Side-chain replacements in a minibinder designed against a grass glutathione S-transferase

Target, a glutathione S-transferase from Poaceae: MPTPRLQLHSPLRTLRGMVGGDKAHAAEQVSAALRQLEEAFVECSCGKPYFGGDDVGFLDIVVGSYIGWFGAAERIAGLPVLDEVRTPRLAAWAVRFCAHEAVGDLVPDAARLVEFGEVLRAALAANASSRP

Starting binder, 65 residues: MDDNKYALRYIRFEIIGRIAEAKMDGNDEKEEKFRKLLKKVDKFEKEGGDLDDIIDLVQELWEIN

Computed backbone of the complex, before any changes:
Amino acid sequence: MPTPRLQLHSPLRTLRGMVGGDKAHAAEQVSAALRQLEEAFVECSCGKPYFGGDDVGFLDIVVGSYIGWFGAAERIAGLPVLDEVRTPRLAAWAVRFCAHEAVGDLVPDAARLVEFGEVLRAALAANASSRP
Amino acid sequence: MDDNKYALRYIRFEIIGRIAEAKMDGNDEKEEKFRKLLKKVDKFEKEGGDLDDIIDLVQELWEIN
Repeated sequence: MPTPRLQLHSPLRTLRGMVGGDKAHAAEQVSAALRQLEEAFVECSCGKPYFGGDDVGFLDIVVGSYIGWFGAAERIAGLPVLDEVRTPRLAAWAVRFCAHEAVGDLVPDAARLVEFGEVLRAALAANASSRP
Repeated sequence: MDDNKYALRYIRFEIIGRIAEAKMDGNDEKEEKFRKLLKKVDKFEKEGGDLDDIIDLVQELWEIN
């Protein structure tokens, strides 16, 4: 089973305002990664609920760790990220993943992540300003 | 202290995702870096700390490519 390298971490940081960068380009990078994941979901799940098939596997965990940030990035950047129209299977999967018994409430609420992200952004900016 | 508990849940979940990613990539060095960071999170939860400690953990997490 091919495991495409996910290029979500860096562009999501740009969309969340954690680092400087071209937000339009970052949105394109996230969109391309999500399209690849939509295709991977079809291929890996084989009609079953998860990337791992009948139950949560490694790819479900990797992508699942970003679900909260998809919502936060949408709110911060004002752009769609996890979009039911462009990636309907991923959107439906995210609902199932968050509802999974083993996952429980581990996925952070997007509004709380926006608030936490503001604290982090301010701290990172202060550290950058004080560097020699 | 709800904010610290919430931040620790986020930090832990992201580290677990990054460990899974490193395992899928076969990158033992990156996996070890994240496992060491997870131990720091466990220590923080056990011993306590303040918001500055949490910010330091997040900065360390995001410095790992």

The site on the target is mostly helical and largely nonpolar. It includes a stretch from Phe58 to Trp69, a loop from Asp105 to Asp109, and a helical face bearing Arg112, Leu113, Phe116, Leu120 and Leu124, with Arg5 adding a further charge. The starting binder, which cannot be placed reliably on the target, is the first baseline, meaning the best design so far. All structures and binding effects described here are computed predictions, not measurements.

Mutant 1. The binder takes tryptophan in place of Glu21 in helix 1, phenylalanine in place of Ile54 in helix 3 and glutamine in place of the terminal Asn65. The predicted effect is negative. Neither design has a dependable bound position, so contacts cannot explain the loss.

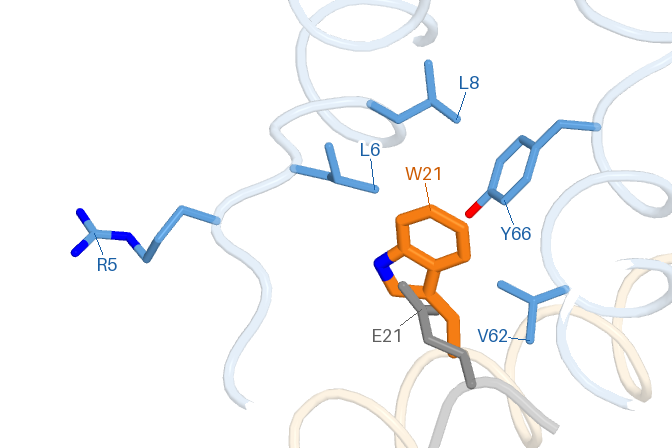
Tryptophan in place of Glu21, with target Arg5, Val62 and Tyr66; in close-ups the old side chain is gray, the new one orange and target residues blue. Each close-up shows one of several predicted models, with close polar atoms joined by dashes; the discussion ignores those that don't recur across predictions.

Mutant 2. Leucine in place of Met24, in helix 1, leaves predicted binding about the same. The binder does adopt a definite position, with Leu24 against target Phe58 and Leu59, natural partners for an aliphatic side chain. This brings no clear advantage, and the replacement is not kept.

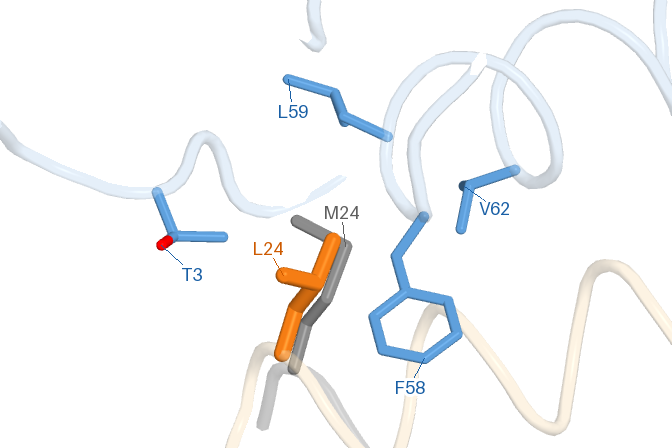
Leucine in place of Met24, with target Phe58, Leu59 and Val62.

Mutant 3. Helix 1 receives tryptophan in place of Tyr6, threonine in place of Glu21 and phenylalanine in place of Met24. The mutant comes out roughly level with the baseline in the prediction. Despite the added aromatic surface, its placement remains uncertain.

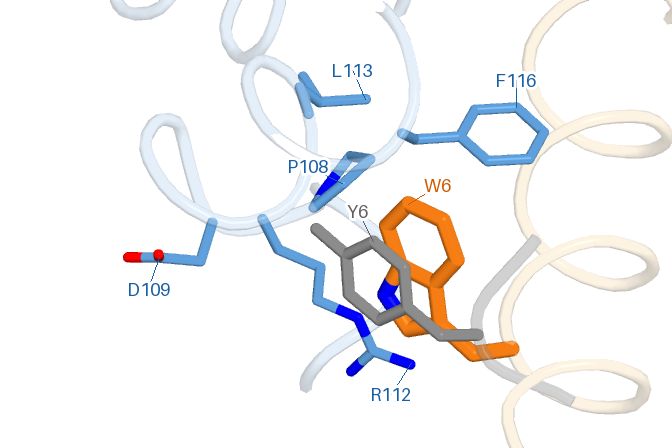
Tryptophan in place of Tyr6, with target Pro108, Arg112 and Phe116.

Mutant 4. Lysine in place of Tyr10, together with glutamine in place of Glu21, is expected to reduce affinity. Helix 1 loses an aromatic ring and becomes more positive, but without a trustworthy model of the complex it is unclear which change matters.

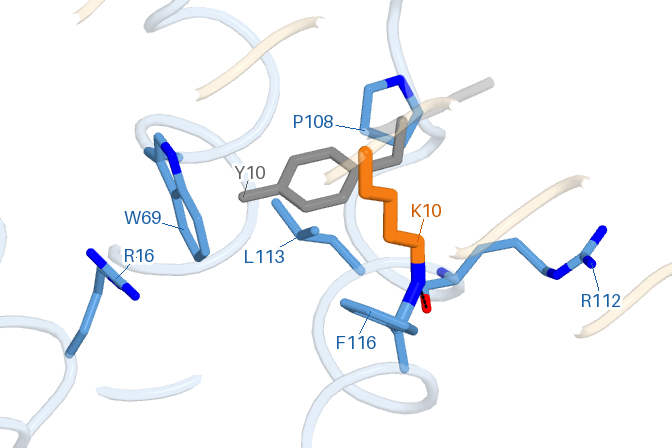
Lysine in place of Tyr10, with target Trp69, Leu113 and Phe116.

Mutant 5. Threonine in place of Met24 is predicted to weaken binding. No contacts can be assigned. Threonine is shorter, more polar and less suited to a helix than methionine or the tolerated leucine, so the position may prefer a larger nonpolar side chain.

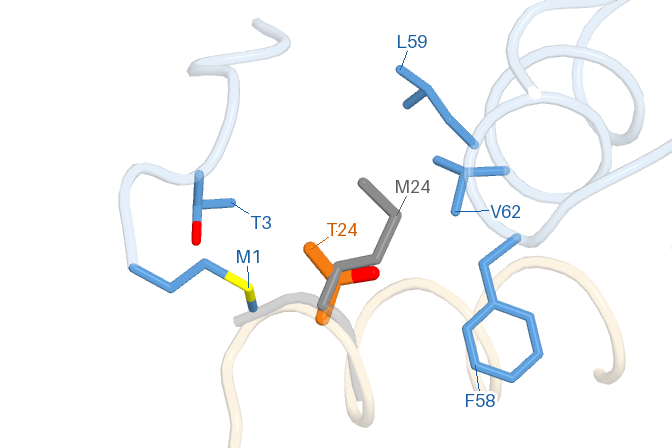
Threonine in place of Met24, with target Phe58, Leu59 and Val62.

Mutant 6. With alanine in place of Lys30, in helix 2, the predicted effect is neutral. Removing this long, positive side chain leaves the binder's position unresolved.

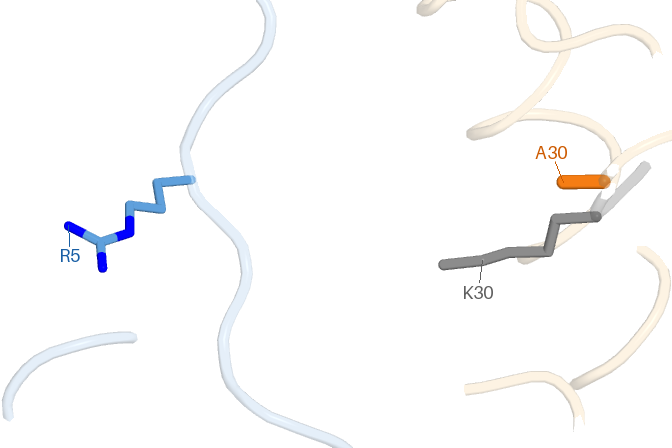
Alanine in place of Lys30, with target Arg5.

Mutant 7. Phenylalanine in place of Tyr10 and threonine in place of Val58 make little difference to expected affinity. Helix 1 loses a hydroxyl group and helix 3 gains one, yet no well-defined complex emerges. The starting design remains the baseline.

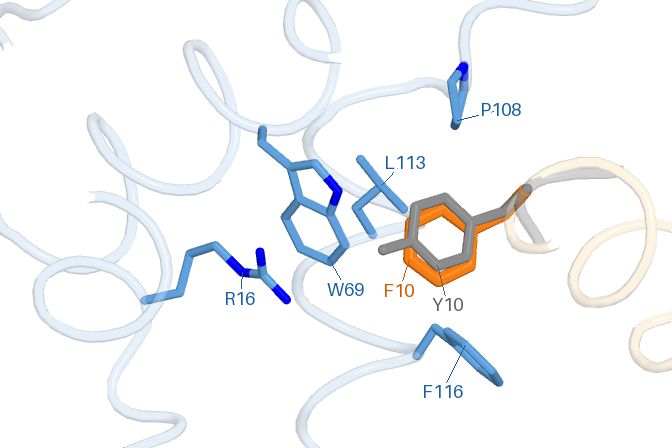
Phenylalanine in place of Tyr10, with target Trp69, Leu113 and Phe116.

Mutant 8. Methionine in place of Tyr6, glutamine in place of Glu14 and glutamate in place of Gln59 are together predicted to strengthen binding greatly. The binder now settles on the site. In helix 1, Met6 lies against target Pro108, Arg112 and Phe116, while Gln14 touches target Trp69 and forms a hydrogen bond with it. In helix 3, Glu59 rests on target Leu124. Flexible methionine may fit more readily than tyrosine, and a neutral amide should be easier to bury than a carboxylate, but no replacement can be credited individually. All three enter the new baseline.

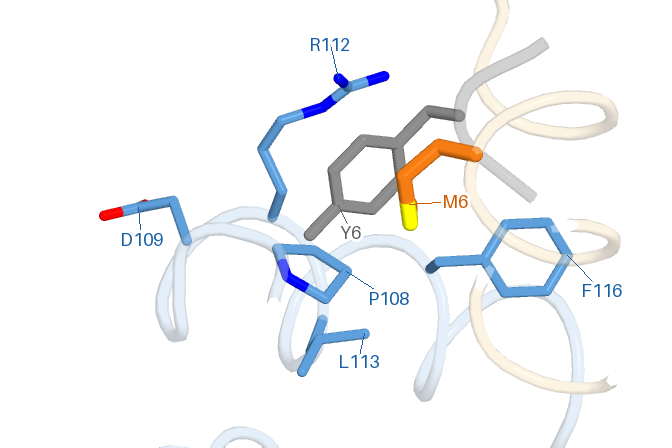
Methionine in place of Tyr6, with target Pro108, Arg112 and Phe116.

Mutant 9. With methionine in place of Arg9, leucine in place of Ile54 and isoleucine in place of Glu59, the binder comes out far behind in the prediction. Arg9, in helix 1, forms a salt bridge with target Asp105; methionine touches target Asp105 and Leu106 but cannot pair with the charge. Leu54 only grazes target Phe116, against which isoleucine packs, and binder Leu51 loses its contact with that ring. Ile59 still meets target Leu124. Elsewhere, binder Asp3 approaches the like charge of target Glu115, while binder Tyr10 gains a hydrogen bond to the backbone of target Trp69 and binder Trp62 reaches target His9. The lost salt bridge and looser packing plausibly outweigh these new contacts, and the baseline stands.

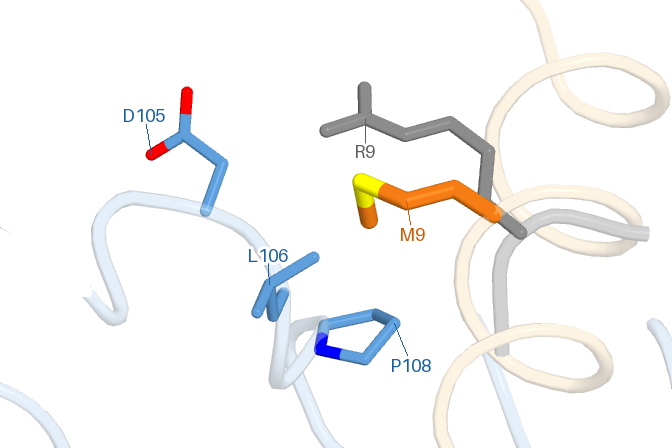
Methionine in place of Arg9, with target Asp105, Leu106 and Pro108.

Mutant 10. Valine in place of Ile55, in helix 3, is expected to enhance affinity. Isoleucine contacts target Ala123, whereas valine contacts both Ala123 and Leu124. Valine keeps the branched, nonpolar character with one carbon fewer, which may let the two helices fit together more snugly. It is carried forward.

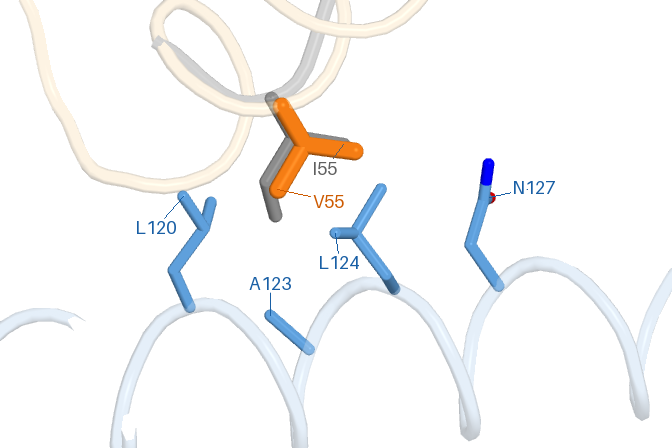
Valine in place of Ile55, with target Leu120, Ala123 and Leu124.

Mutant 11. Helix 1 takes glutamine in place of Ala7, tryptophan in place of Phe13 and tyrosine in place of Gly17. The predicted effect is strongly negative, and the binder can no longer be placed with confidence. In the baseline, Ala7 meets target Phe116, Phe13 sits among target Gly64, Ser65, Phe97 and Leu106, and Gly17 just brushes target Ile61, Val62 and Ser65. Every replacement adds bulk to this face, so crowding is a likely cause, though it cannot be traced to one position. None is kept.

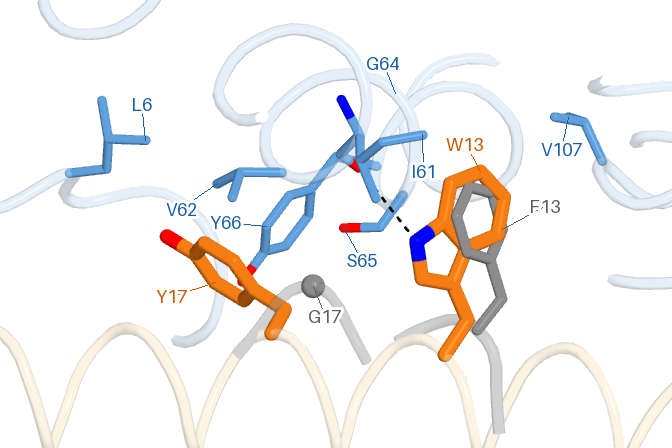
Tryptophan in place of Phe13 and tyrosine in place of Gly17, with target Ile61, Val62, Gly64 and Ser65.

Mutant 12. Histidine in place of Asp25, in helix 1, leaves expected affinity essentially unchanged. Aspartate lies against target Arg5 and forms a salt bridge with it. Histidine gives up the bridge but touches target Thr3 as well as Arg5, and binder Gln14 stops packing against target Trp69. Either the bridge contributes little or the new contact compensates. Asp25 stays.

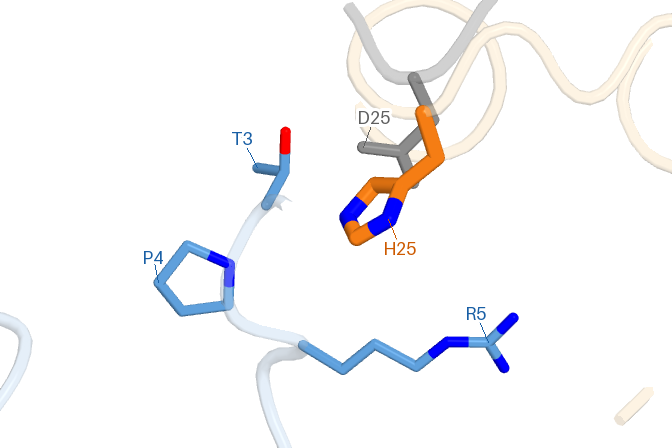
Histidine in place of Asp25, with target Thr3, Pro4 and Arg5.

Mutant 13. Phenylalanine in place of both Arg9 and Tyr10, with leucine in place of Phe13, is predicted to weaken binding severely. No reliable bound arrangement remains. The mutant lacks the charge that pairs with target Asp105, the hydroxyl that can bond to the backbone of target Ser65 and Gly68, and the ring that meets target Phe97 and Leu106. Any of these losses could contribute, and the baseline is retained.

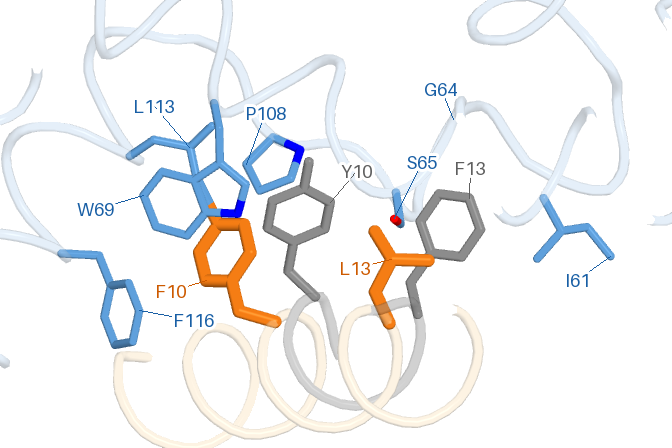
Phenylalanine in place of Tyr10 and leucine in place of Phe13, with target Gly64, Ser65, Trp69 and Leu113.

Mutant 14. Carrying leucine in place of Met6 and phenylalanine in place of Ala7, this mutant comes out behind in the prediction. Leu6 keeps target Pro108 but loses target Arg112 and Phe116, and the backbone of binder Met1 no longer bonds to that arginine. Phe7 reaches target Leu113 in addition to Phe116, and binder Arg9 engages target Asp105 and Leu106 more fully. Leucine may lack the necessary reach, or the new ring may displace its neighbor. Both replacements are dropped.

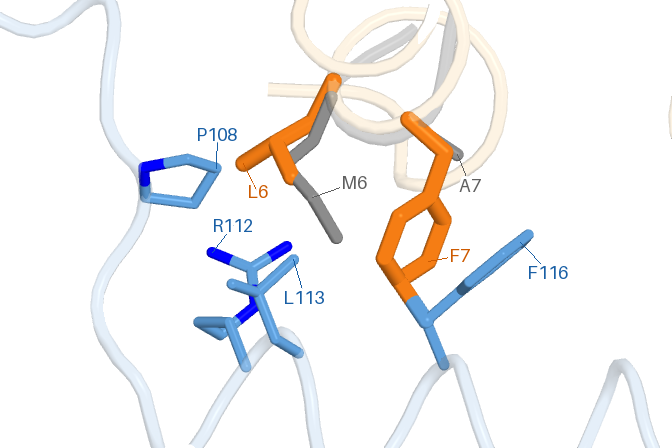
Leucine in place of Met6 and phenylalanine in place of Ala7, with target Pro108, Arg112, Leu113 and Phe116.

Mutant 15. For phenylalanine in place of Met6 and methionine in place of Ile16, the predicted effect is positive. Phe6 retains target Pro108, Arg112 and Phe116 and adds Leu113. Further along helix 1, Met16 packs against target Leu106, whereas isoleucine only skims target Ile61. Binder Arg9, Tyr10 and Phe13 gain packing with target Asp105, Phe116 and Val107, respectively, although Tyr10 loses its contact with target Ser65 and its hydrogen bonds to the target backbone. Broader nonpolar contact appears to outweigh those losses, but the share of each replacement is unknown. Both join the baseline.

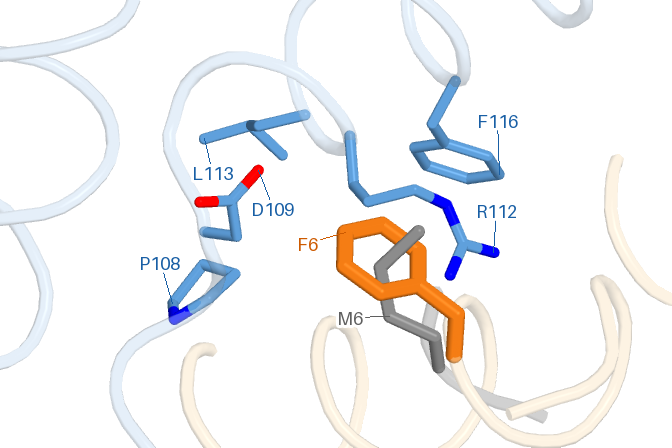
Phenylalanine in place of Met6, with target Pro108, Arg112, Leu113 and Phe116.

Mutant 16. Phenylalanine in place of Tyr10, isoleucine in place of Ala20 and alanine in place of Lys23, all in helix 1, are expected to reduce affinity. Phe10 keeps target Trp69 and Leu113 but trades Phe116 for Pro108. Ile20 adds target Val62 to its contacts with Phe58 and Ile61, while Ala23 loses lysine's hold on target Phe58. Binder Gln14 and Glu21 gain contacts, but binder Met16 leaves target Leu106, and binder Met24 leaves target Phe58 and Leu59. Added bulk at position 20 and a shorter chain at 23 may unseat this end of the helix, though the missing hydroxyl could also matter. The mutant is not kept.

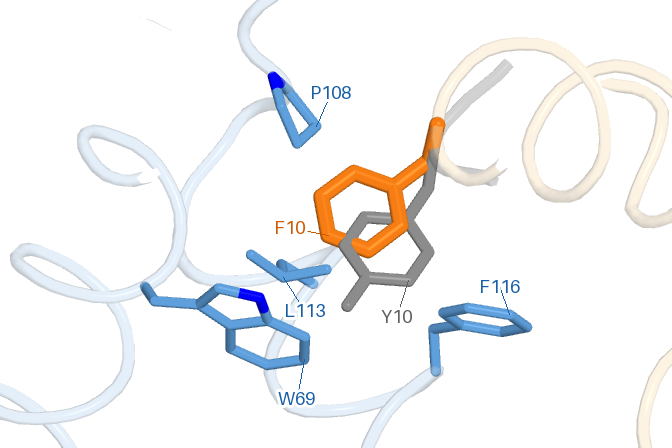
Phenylalanine in place of Tyr10, with target Trp69, Pro108, Leu113 and Phe116.

The best design is mutant 15, which comes out far ahead of the start in the prediction and has a confidently modelled interface. It differs from the start by Phe6, Gln14, Met16, Val55 and Glu59.

Final binder: MDDNKFALRYIRFQIMGRIAEAKMDGNDEKEEKFRKLLKKVDKFEKEGGDLDDIVDLVEELWEIN

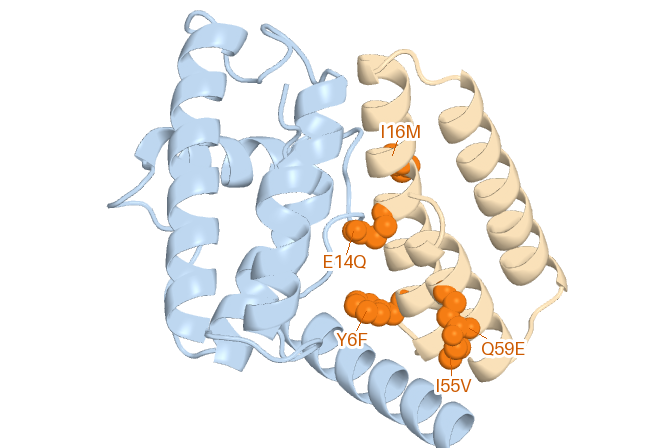
The final complex, with the target pale blue, the binder pale orange and side chains that differ from the start as orange spheres.

The predictions favor a largely nonpolar face built from binder helices 1 and 3. On helix 1, Phe6 and Tyr10 cover target Leu113 and Phe116, Phe13 and Met16 meet target Leu106, and Ala20, Lys23 and Met24 gather around target Phe58. Position 6 does well with phenylalanine or methionine in the combinations tried; a ring alone seems insufficient, since designs with tyrosine or tryptophan there are mostly poorly placed. Position 24 accepts methionine or leucine. The favored polar residues are Arg9 and Asp3, paired with target Asp105 and Arg112, respectively, and a neutral Gln14, which in the final model bonds to the backbone of target Ser65.

On helix 3, binder Leu51, Ile54, Val58, Glu59 and Trp62 line the target helix from Phe116 to Leu124. Valine is preferred to isoleucine at binder position 55, the only gain isolated by a single replacement, although it is not among the final model's contacts.

The predictions disfavor threonine at binder position 24. On the less direct evidence of combined replacements, they also argue against enlarging binder Ala7, Gly17 or Ala20, removing the charge of Arg9, changing the size of Phe13, or loosening the packing around target Phe58 and Phe116.